Side-chain replacements in a minibinder against an Activator of HSP90 ATPase 1 family protein

The target was an Activator of HSP90 ATPase 1 family protein from Bacteroidota, or possibly one domain of it.

Target sequence: MDRTKIELEYIFRASPALLYTFFTTPAALVRWFCDEVDINGTTYTFVWSGSEEVAELVEDIENELVRFEFEDYEPGEYLELKMEKSPVTGETILTITDFCDADEVDDQRQLWDSQMKQLRQETGG

Starting binder, 66 residues: PITLASLLKAALKLMRKFLEKRKDSSYDDDDDDDDDDDDDEKERRRMRRLMSRVMRMIWAYRVEQQ

This is the structural model for those sequences.
């Protein structure tokens, strides 16, 4: 199956600093992203419904950008979360770059929409 | 939102791939050399990704029901 890059944008009232903690802190991650997570150095082990997934945090720019390379993604693929403050509104623009099978794009977007709704609820808008 | 239809679609894709791997694994053992291990690893990785998507969708579905 062909793999494709997707890019999604979301708007948050939460600051980049708050969102950054929600992407890098176990106690925060389990509120919106996964059932469990263990962080050992740069190695993140996530659990969804009893299934483990391992990712490496390969880029970490505090309050600006985190990039994960998942073990089961194809070489060169990644999940990236980029945080920018809007110069117009002061709100945070979160840009997600992810990869998925070409026939999964709509479903992957729905999954991210669902998780971003949870993240928005947990971070005050 | 995550719908039951989209979750079922993801689960069926996983099931289909699982059944294909069982057939192809038996067939591939007859004729291939060292490249078999690399192709098998790619297929196992693909199956783990499909499982992972189903599990993430289940998680999101559960959270939305609350």
């Amino acid at each position: 199956m062909d793999r494709t890059k997707i890019e999604l944008e979301y708007i948050f009232r939460a600051s980049p600093a708050l969102l950054y903690t929600f992407f890098t802190t176990p106690a925060a991650l389990v509120r919106w992203f996964c059932d469990e997570v263990d962080i050992n150095g740069t190695t993140y082990t996530f659990v969804w419904s009893g299934s483990e997934e391992v990712a490496e945090l390969v880029e970490d720019i505090e309050n600006e950008l985190v990039r994960f390379e998942f073990e089961d993604y194809e070489p060169g693929e990644y999940l990236e979360l980029k945080m920018e403050k809007s110069p117009v509104t002061g709100e945070t623009i979160l840009t997600i770059t992810d990869f998925c099978d070409a026939d999964e794009v709509d479903d992957q977007r729905q999954l991210w929409d669902s998780q971003m709704k949870q993240l928005r609820q947990e971070t005050g808008g | 939102p995550i719908t039951l239809a989209s979750l079922l679609k993801a689960a069926l894709k996983l099931m289909r791939k699982f059944l294909e791997k069982r057939k192809d694994s038996s067939y591939d053992d007859d004729d291939d050399d060292d490249d078999d291990d690399d192709d098998d690893e790619k297929e196992r990785r693909r199956m783990r990704r499909l499982m992972s998507r189903v599990m993430r969708m289940i998680w999101a579905y559960r959270v939305e029901q609350q």

The target's site combined a hydrophobic patch (Phe33, Trp48, Leu111) with many acidic residues, including Asp35, Asp72, Glu74, Glu104 and Asp107. The binder's second helix supplied most of the contacts, and its first helix added salt bridges from Lys9 and Lys13.

All structures and binding changes were computed, with nothing measured at the bench. Each round made replacements in the template, meaning the best binder so far.

Round 1. Arg45Tyr, Arg48Gln, Arg49Val and Ser52Gly gave a predicted loss. The arginines had formed salt bridges with target Asp72 and Glu74, and the serine a hydrogen bond with target Glu53. Val49 still rested against Asp72, but the other new residues only grazed the target. Removing so much positive charge beside an acidic loop probably contributed.

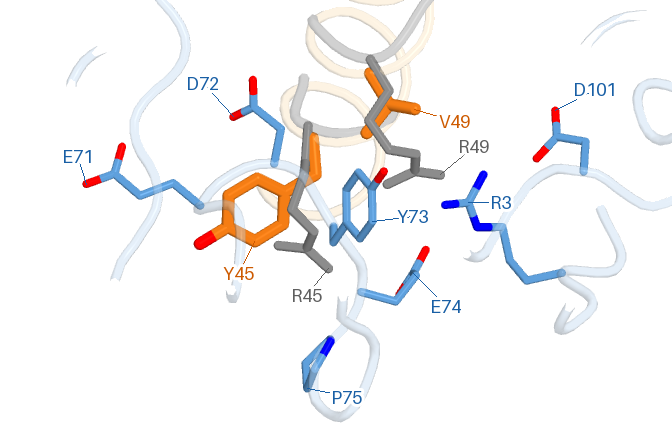
Arg49Val and Arg45Tyr near target Arg3, Asp72 and Glu74, with old side chains gray, new ones orange and target residues blue. Throughout, dashed lines are the polar contacts of just the one model drawn; the discussion ignores those that don't recur across predictions.

Round 2. With Ser6Arg, Lys9Ala, Arg49Lys and Arg53Asn, the modelled interface deteriorated sharply. Binder Arg6 took over the salt bridge from Lys9 to target Asp107. However, Lys49 lost the bonds to target Asp72 and Glu74, and the short Asn53 scarcely reached target Glu104 and Gln108, both former partners of the arginine.

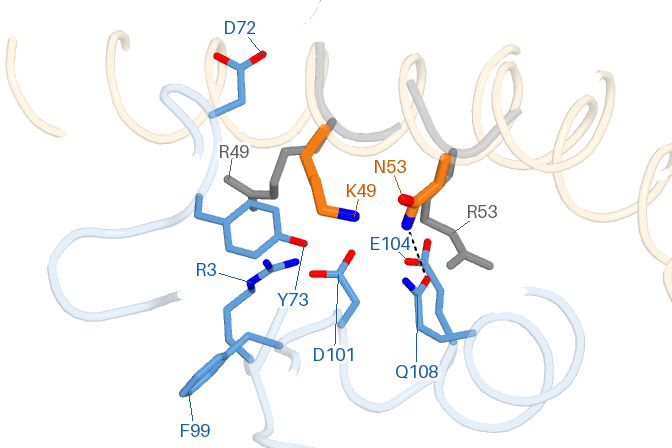
Arg49Lys and Arg53Asn with target Asp72, Tyr73, Glu104 and Gln108.

Round 3. Arg45Pro and Arg49Lys left predicted affinity about the same. Both salt bridges to target Glu74 disappeared, while binder Ser6 gained a hydrogen bond to target Asp107 and binder Arg56 met target Phe33 and Trp112. Tolerance of Lys49 here suggested that round 2's loss depended on its other replacements.

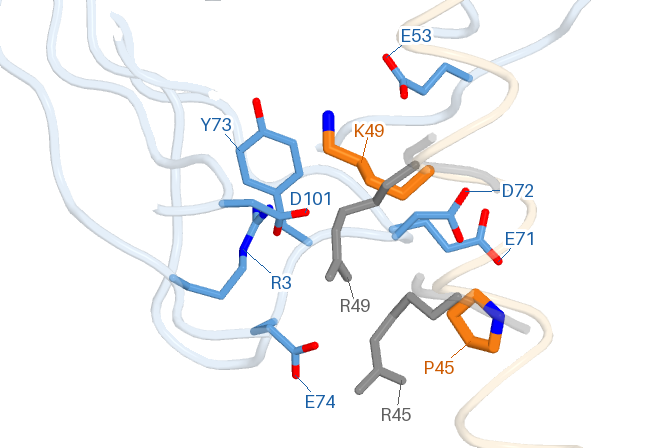
Arg49Lys and Arg45Pro beside target Asp72, Tyr73 and Glu74.

Round 4. Leu50Ile with Arg62Ala made no appreciable difference to predicted binding. Leu50 had been marginal, whereas Arg62 had bonded to target Asp35 and Ser49. Neither new residue kept a stable contact, so those bonds appeared dispensable, or were offset by new contacts near the binder's N-terminus.

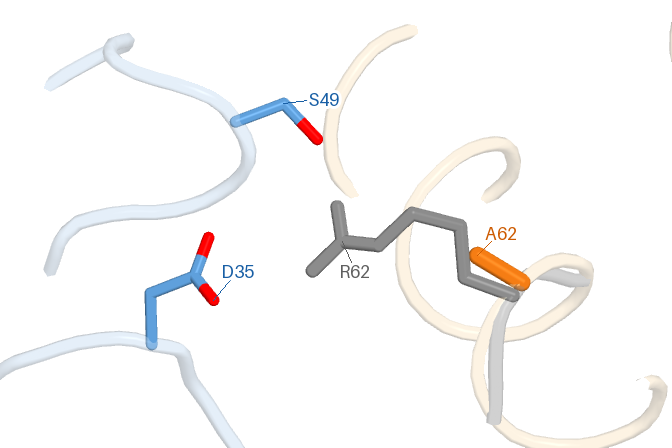
Arg62Ala with target Asp35 and Ser49.

Round 5. Arg53Glu and Val63Ala were expected to reduce affinity greatly, and the binder could no longer be placed reliably. Arg53 had bonded to target Glu104 and Gln108, and Val63 had touched target Gln118. Repulsion between the new glutamate and Glu104 was a plausible cause, though it was not tested alone.

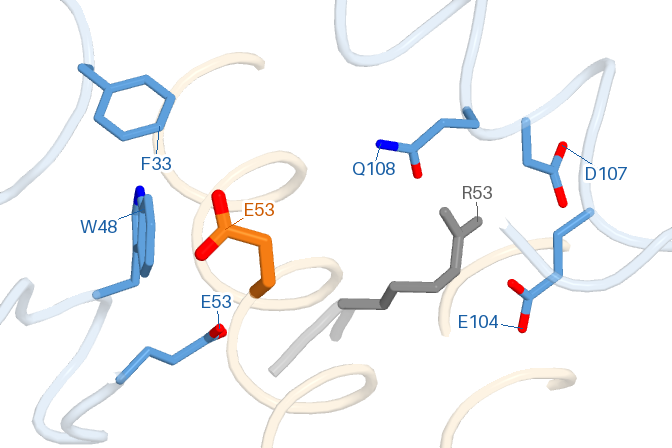
Arg53Glu, laid onto the template's pose, near target Glu104, Asp107 and Gln108.

Round 6. The modelled interface deteriorated with Ser6Glu and Lys13Arg. Lys13 had paired with target Asp101, Asp103 and Glu104. Arg13 paired instead with target Asp107, which lost its bridge to binder Lys9. Glu6 only brushed target Gln110 and added negative charge near an acidic surface. New contacts from binder Ala10, Leu14 and Lys17 apparently did not compensate.

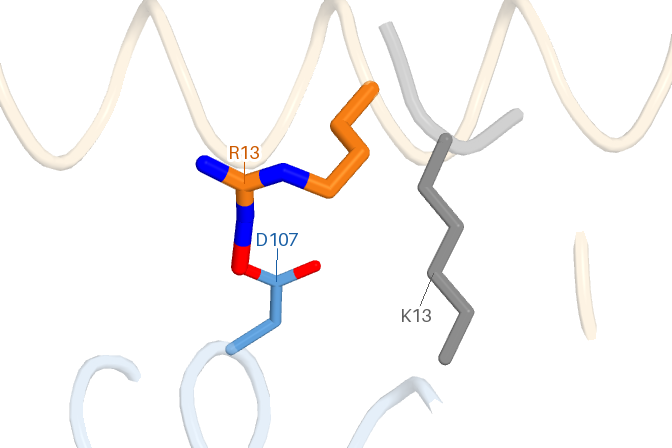
Lys13Arg beside target Asp107, with the old binder laid onto the new pose.

Round 7. Arg49Ser, Arg56Leu, Trp59Leu and Arg62Tyr produced a large predicted loss, with no dependable binding pose. The original residues had engaged the target from Asp72 and Glu74, across Trp48 and Leu111, to Phe33 and Asp35. With so much of the helix face changed, no single cause could be assigned.

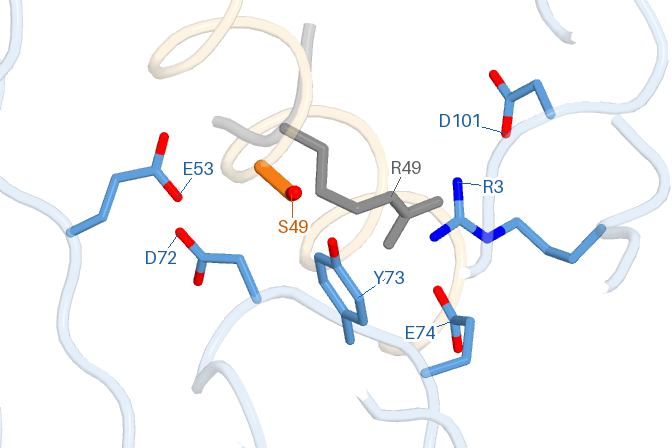
Arg49Ser, overlaid on the template's pose, with target Arg3, Asp72 and Glu74.

Round 8. Predicted affinity held roughly steady after Ser52Met and Arg56Gln. Methionine traded a hydrogen bond to target Glu53 for wider packing against target Trp48, Phe70 and Tyr73. Glutamine kept the arginine's contacts with target Trp48 and Leu111, suggesting that these needed no charge. Salt bridges lost from the binder's first helix may have cancelled any benefit.

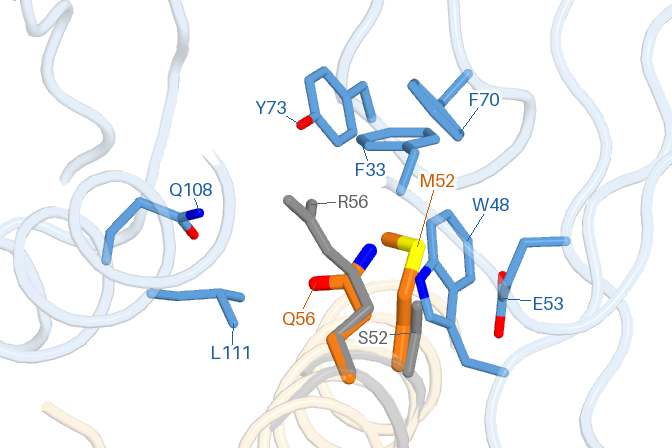
Arg56Gln and Ser52Met among target Trp48, Phe70, Tyr73 and Leu111.

Round 9. Lys9Arg and Arg56Tyr made the modelled interface deteriorate severely, leaving the binder's placement uncertain. The first replacement preserved the charge that had paired with target Asp107. The second was the likelier problem, since a rigid ring might not fit where a flexible chain had lain against target Trp48 and Leu111.

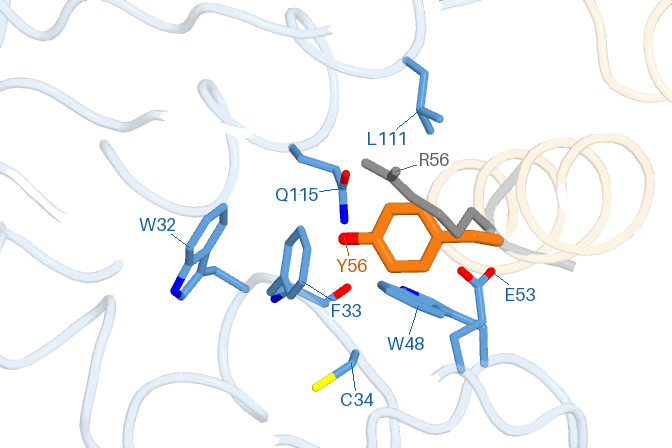
Arg56Tyr, laid onto the template's pose, near target Phe33, Trp48 and Leu111.

Round 10. Leu50Asn and Glu64His were expected to reduce affinity. Position 50 stayed peripheral, while His64 kept the hydrogen bond to target Ser114 and added packing against target Gln115 and Gln118. The cost may have arisen elsewhere, as binder Arg49, Met55 and Val63 lost packing with target Glu74, Trp48 and Gln118, respectively.

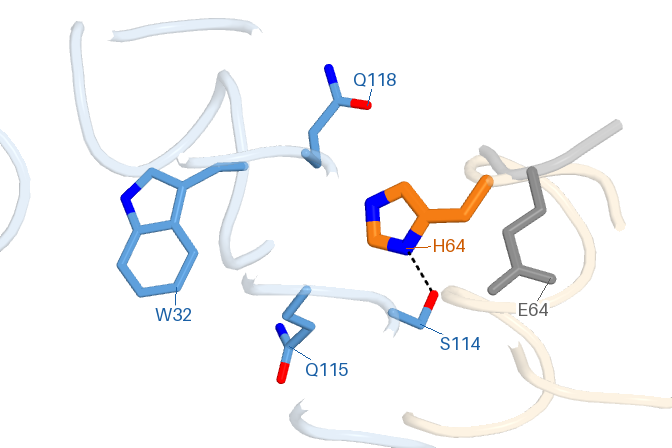
Glu64His with target Ser114, Gln115 and Gln118.

Round 11. Met55Tyr and Arg62Met were essentially neutral in the prediction. Tyrosine covered the same target residues as methionine (Trp48, Ser49 and Ser51), without the backbone hydrogen bond to Ser49. Met62 made no lasting contact, again suggesting that the bridge from this position to target Asp35 was optional.

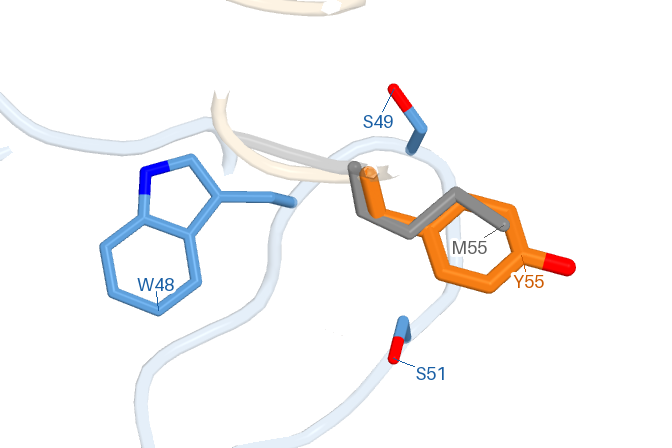
Met55Tyr against target Trp48, Ser49 and Ser51.

Round 12. Ile2Val, Ser52Met, Met55Leu and Trp59Lys gave a predicted gain over the starting design, and all four entered the template. Like the tryptophan, Lys59 lay against target Phe33, Cys34 and Trp48, but it also formed a salt bridge with target Asp35 and hydrogen bonds to the target backbone at Val30 and Cys34. A hydrocarbon chain with a charged tip seemed well suited to that spot. Met52 reached target Trp48, Leu55 kept only its Trp48 contact, and the Val2 backbone bonded to target Ser114. Their contributions could not be separated.

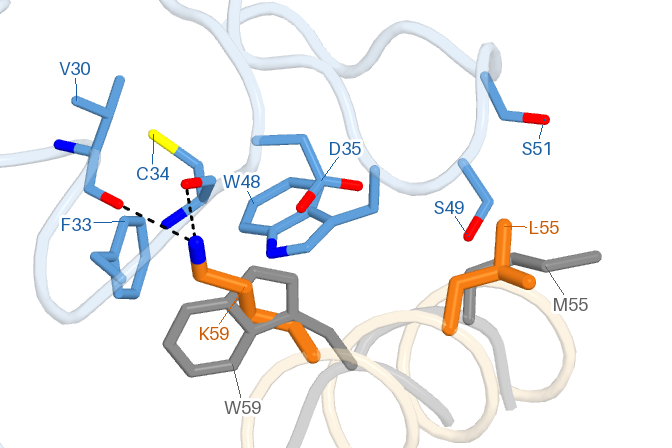
Trp59Lys and Met55Leu with target Val30, Cys34, Asp35 and Trp48.

Round 13. Pro1Met, Lys42Arg, Leu55Gln and Lys59Arg left predicted affinity level with the new template. Binder positions 1 and 42 remained on the fringe. Arg59 kept the lysine's interactions and added a hydrogen bond to the backbone of target Trp32, while Gln55 bonded to target Ser49. Losses elsewhere, including binder Val2's hold on target Ser114, may have balanced these additions.

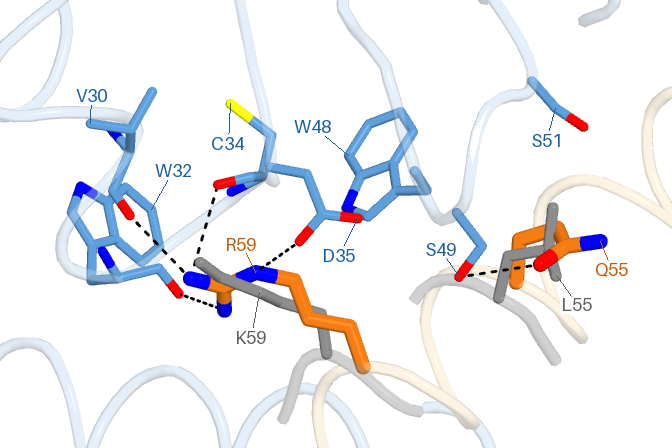
Lys59Arg and Leu55Gln near target Trp32, Asp35, Trp48 and Ser49.

Round 14. Lys42Gly, Arg53Tyr, Arg56Thr and Lys59Arg brought a steep predicted loss and no trustworthy pose. Arg59 had just been tolerated, and Lys42 had hardly met the target. Suspicion therefore fell on removing Arg53 from target Glu104 and Gln108, and Arg56 from the hydrophobic patch, although glycine could also have loosened the helix.

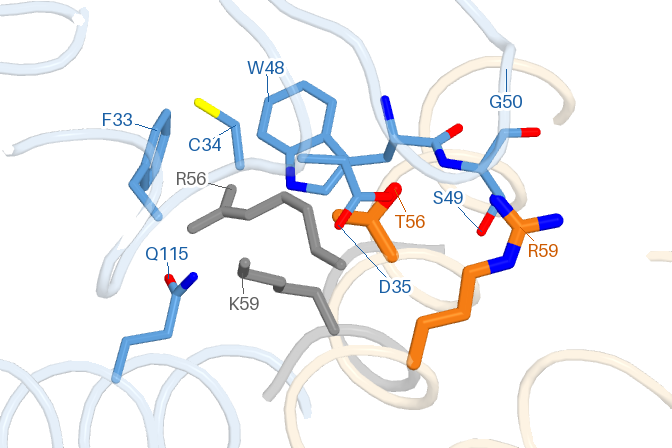
Lys59Arg and Arg56Thr, overlaid on the template's pose, with target Phe33, Asp35 and Trp48.

Round 15. After Arg53Glu and Arg56Lys, the modelled interface deteriorated drastically and its geometry became unreliable. As in round 5, an acid replaced the partner of target Glu104. Lys56 conserved charge but may not have reproduced the arginine's packing or its hydrogen bond to target Gln115.

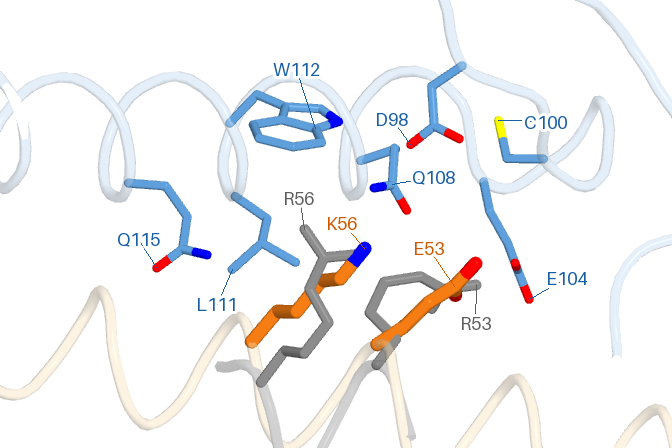
Arg56Lys and Arg53Glu with target Glu104, Gln108, Leu111 and Gln115.

Round 16. Arg46Tyr and Arg48Leu had no clear effect on predicted binding. Tyr46 maintained contact with target Met1. Leu48 still leaned on target Asp72, but gave up the salt bridge there and a hydrogen bond to the backbone of target Glu52. Charge at these two positions therefore seemed unnecessary.

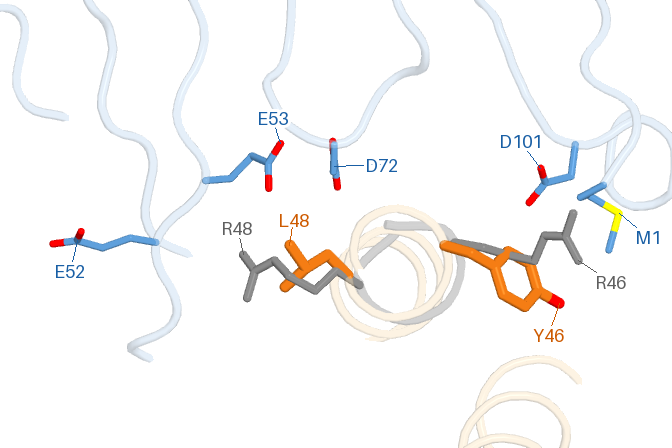
Arg48Leu and Arg46Tyr near target Met1, Glu52 and Asp72.

Round 17. Ser6Tyr and Arg49His were expected to reduce affinity. Tyr6 gained contacts with target Asp107 and Gln110. His49 retained the hydrogen bond to the backbone of target Asp72 and added one to target Arg3, but lacked the salt bridges to target Glu74 and Asp101. Lysine had been tolerated without such bridges in round 3, so the loss of charge itself, or the bulk of Tyr6, may have mattered.

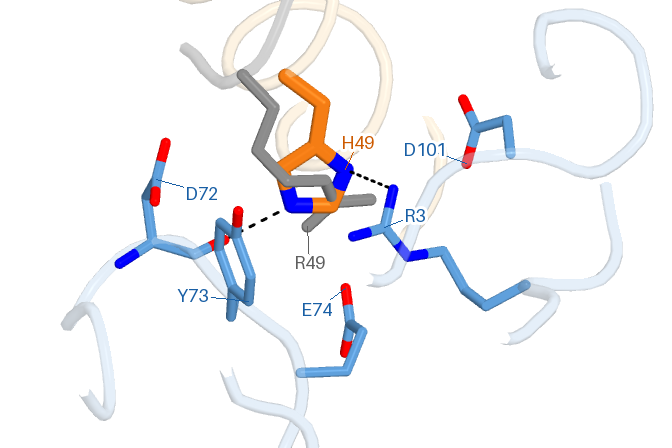
Arg49His among target Arg3, Asp72, Glu74 and Asp101.

Round 18. Pro1His, Arg46Ala, Arg48Pro and Arg56Gln led to a large predicted loss, and no convincing pose emerged. The arginines had contacted target Met1, Asp72 and the hydrophobic patch, respectively. Because leucine had been tolerated at position 48, distortion of the helix by proline was a likelier explanation than the missing salt bridge.

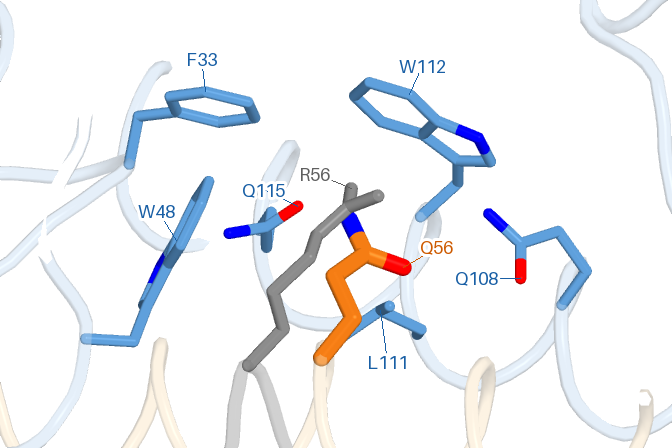
Arg56Gln, laid onto the template's pose, near target Phe33, Trp48 and Leu111.

Round 19. Arg46Ala and Arg56Gln were expected to enhance affinity, and both joined the template. Ala46 released target Met1, while Gln56 stayed against target Trp48 and Leu111 but no longer engaged Phe33 or Gln115. The benefit may have been indirect, as binder Met52, Met57 and Glu64 gained contacts with target Phe70, Leu111 and Ser114, respectively. The comparison also traced round 18's loss to Pro1His, Arg48Pro or both.

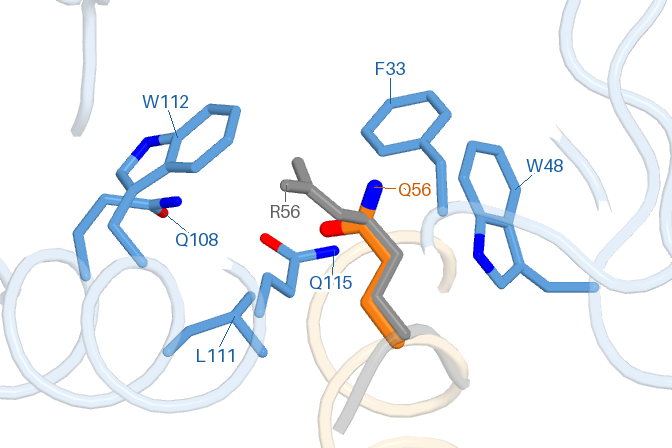
Arg56Gln with target Phe33, Trp48, Leu111 and Gln115.

The best design came from round 19 and carried Ile2Val, Arg46Ala, Ser52Met, Met55Leu, Arg56Gln and Trp59Lys. Its interface was modelled with confidence, and it was predicted to bind better than the starting binder.

Final sequence: PVTLASLLKAALKLMRKFLEKRKDSSYDDDDDDDDDDDDDEKERRAMRRLMMRVLQMIKAYRVEQQ

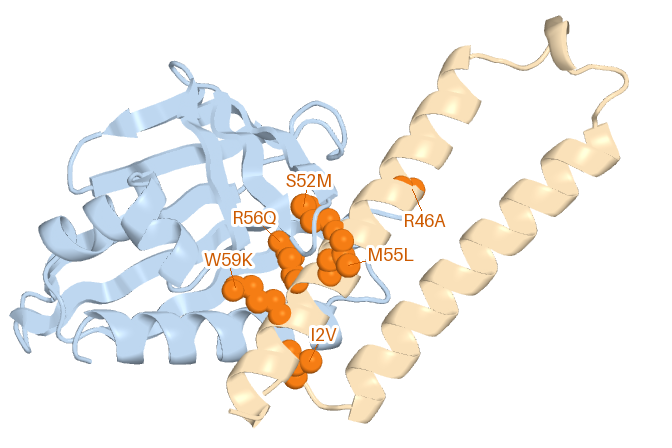
The whole final complex, with the target pale blue, the binder pale orange and side chains that differ from the start as orange spheres.

Overall, the predictions favored a helix that covered the target's hydrophobic patch with flexible side chains and met the surrounding acids with positive charge. Binder Met52, Leu55, Gln56 and Met57 supplied the packing around target Trp48, Phe70 and Leu111. A long basic residue at position 59 suited target Asp35 and the adjoining loop. Binder Lys9 and Lys13 served the target's acidic stretch from Asp101 to Asp107, and a basic residue at position 49 suited the Asp72 loop. Binder Arg53 looked especially worth keeping, although its final contact was only a hydrogen bond to target Gln108: every variant lacking it showed a large predicted loss, always alongside other replacements.

Binder positions 45, 46, 48 and 62 could each give up their charge in some combinations. The predictions argued against stripping several arginines from beside the acidic loop at once, and against an acid at position 53. More tentatively, they disfavored proline at position 48 and the residues tried at position 56 other than arginine and glutamine.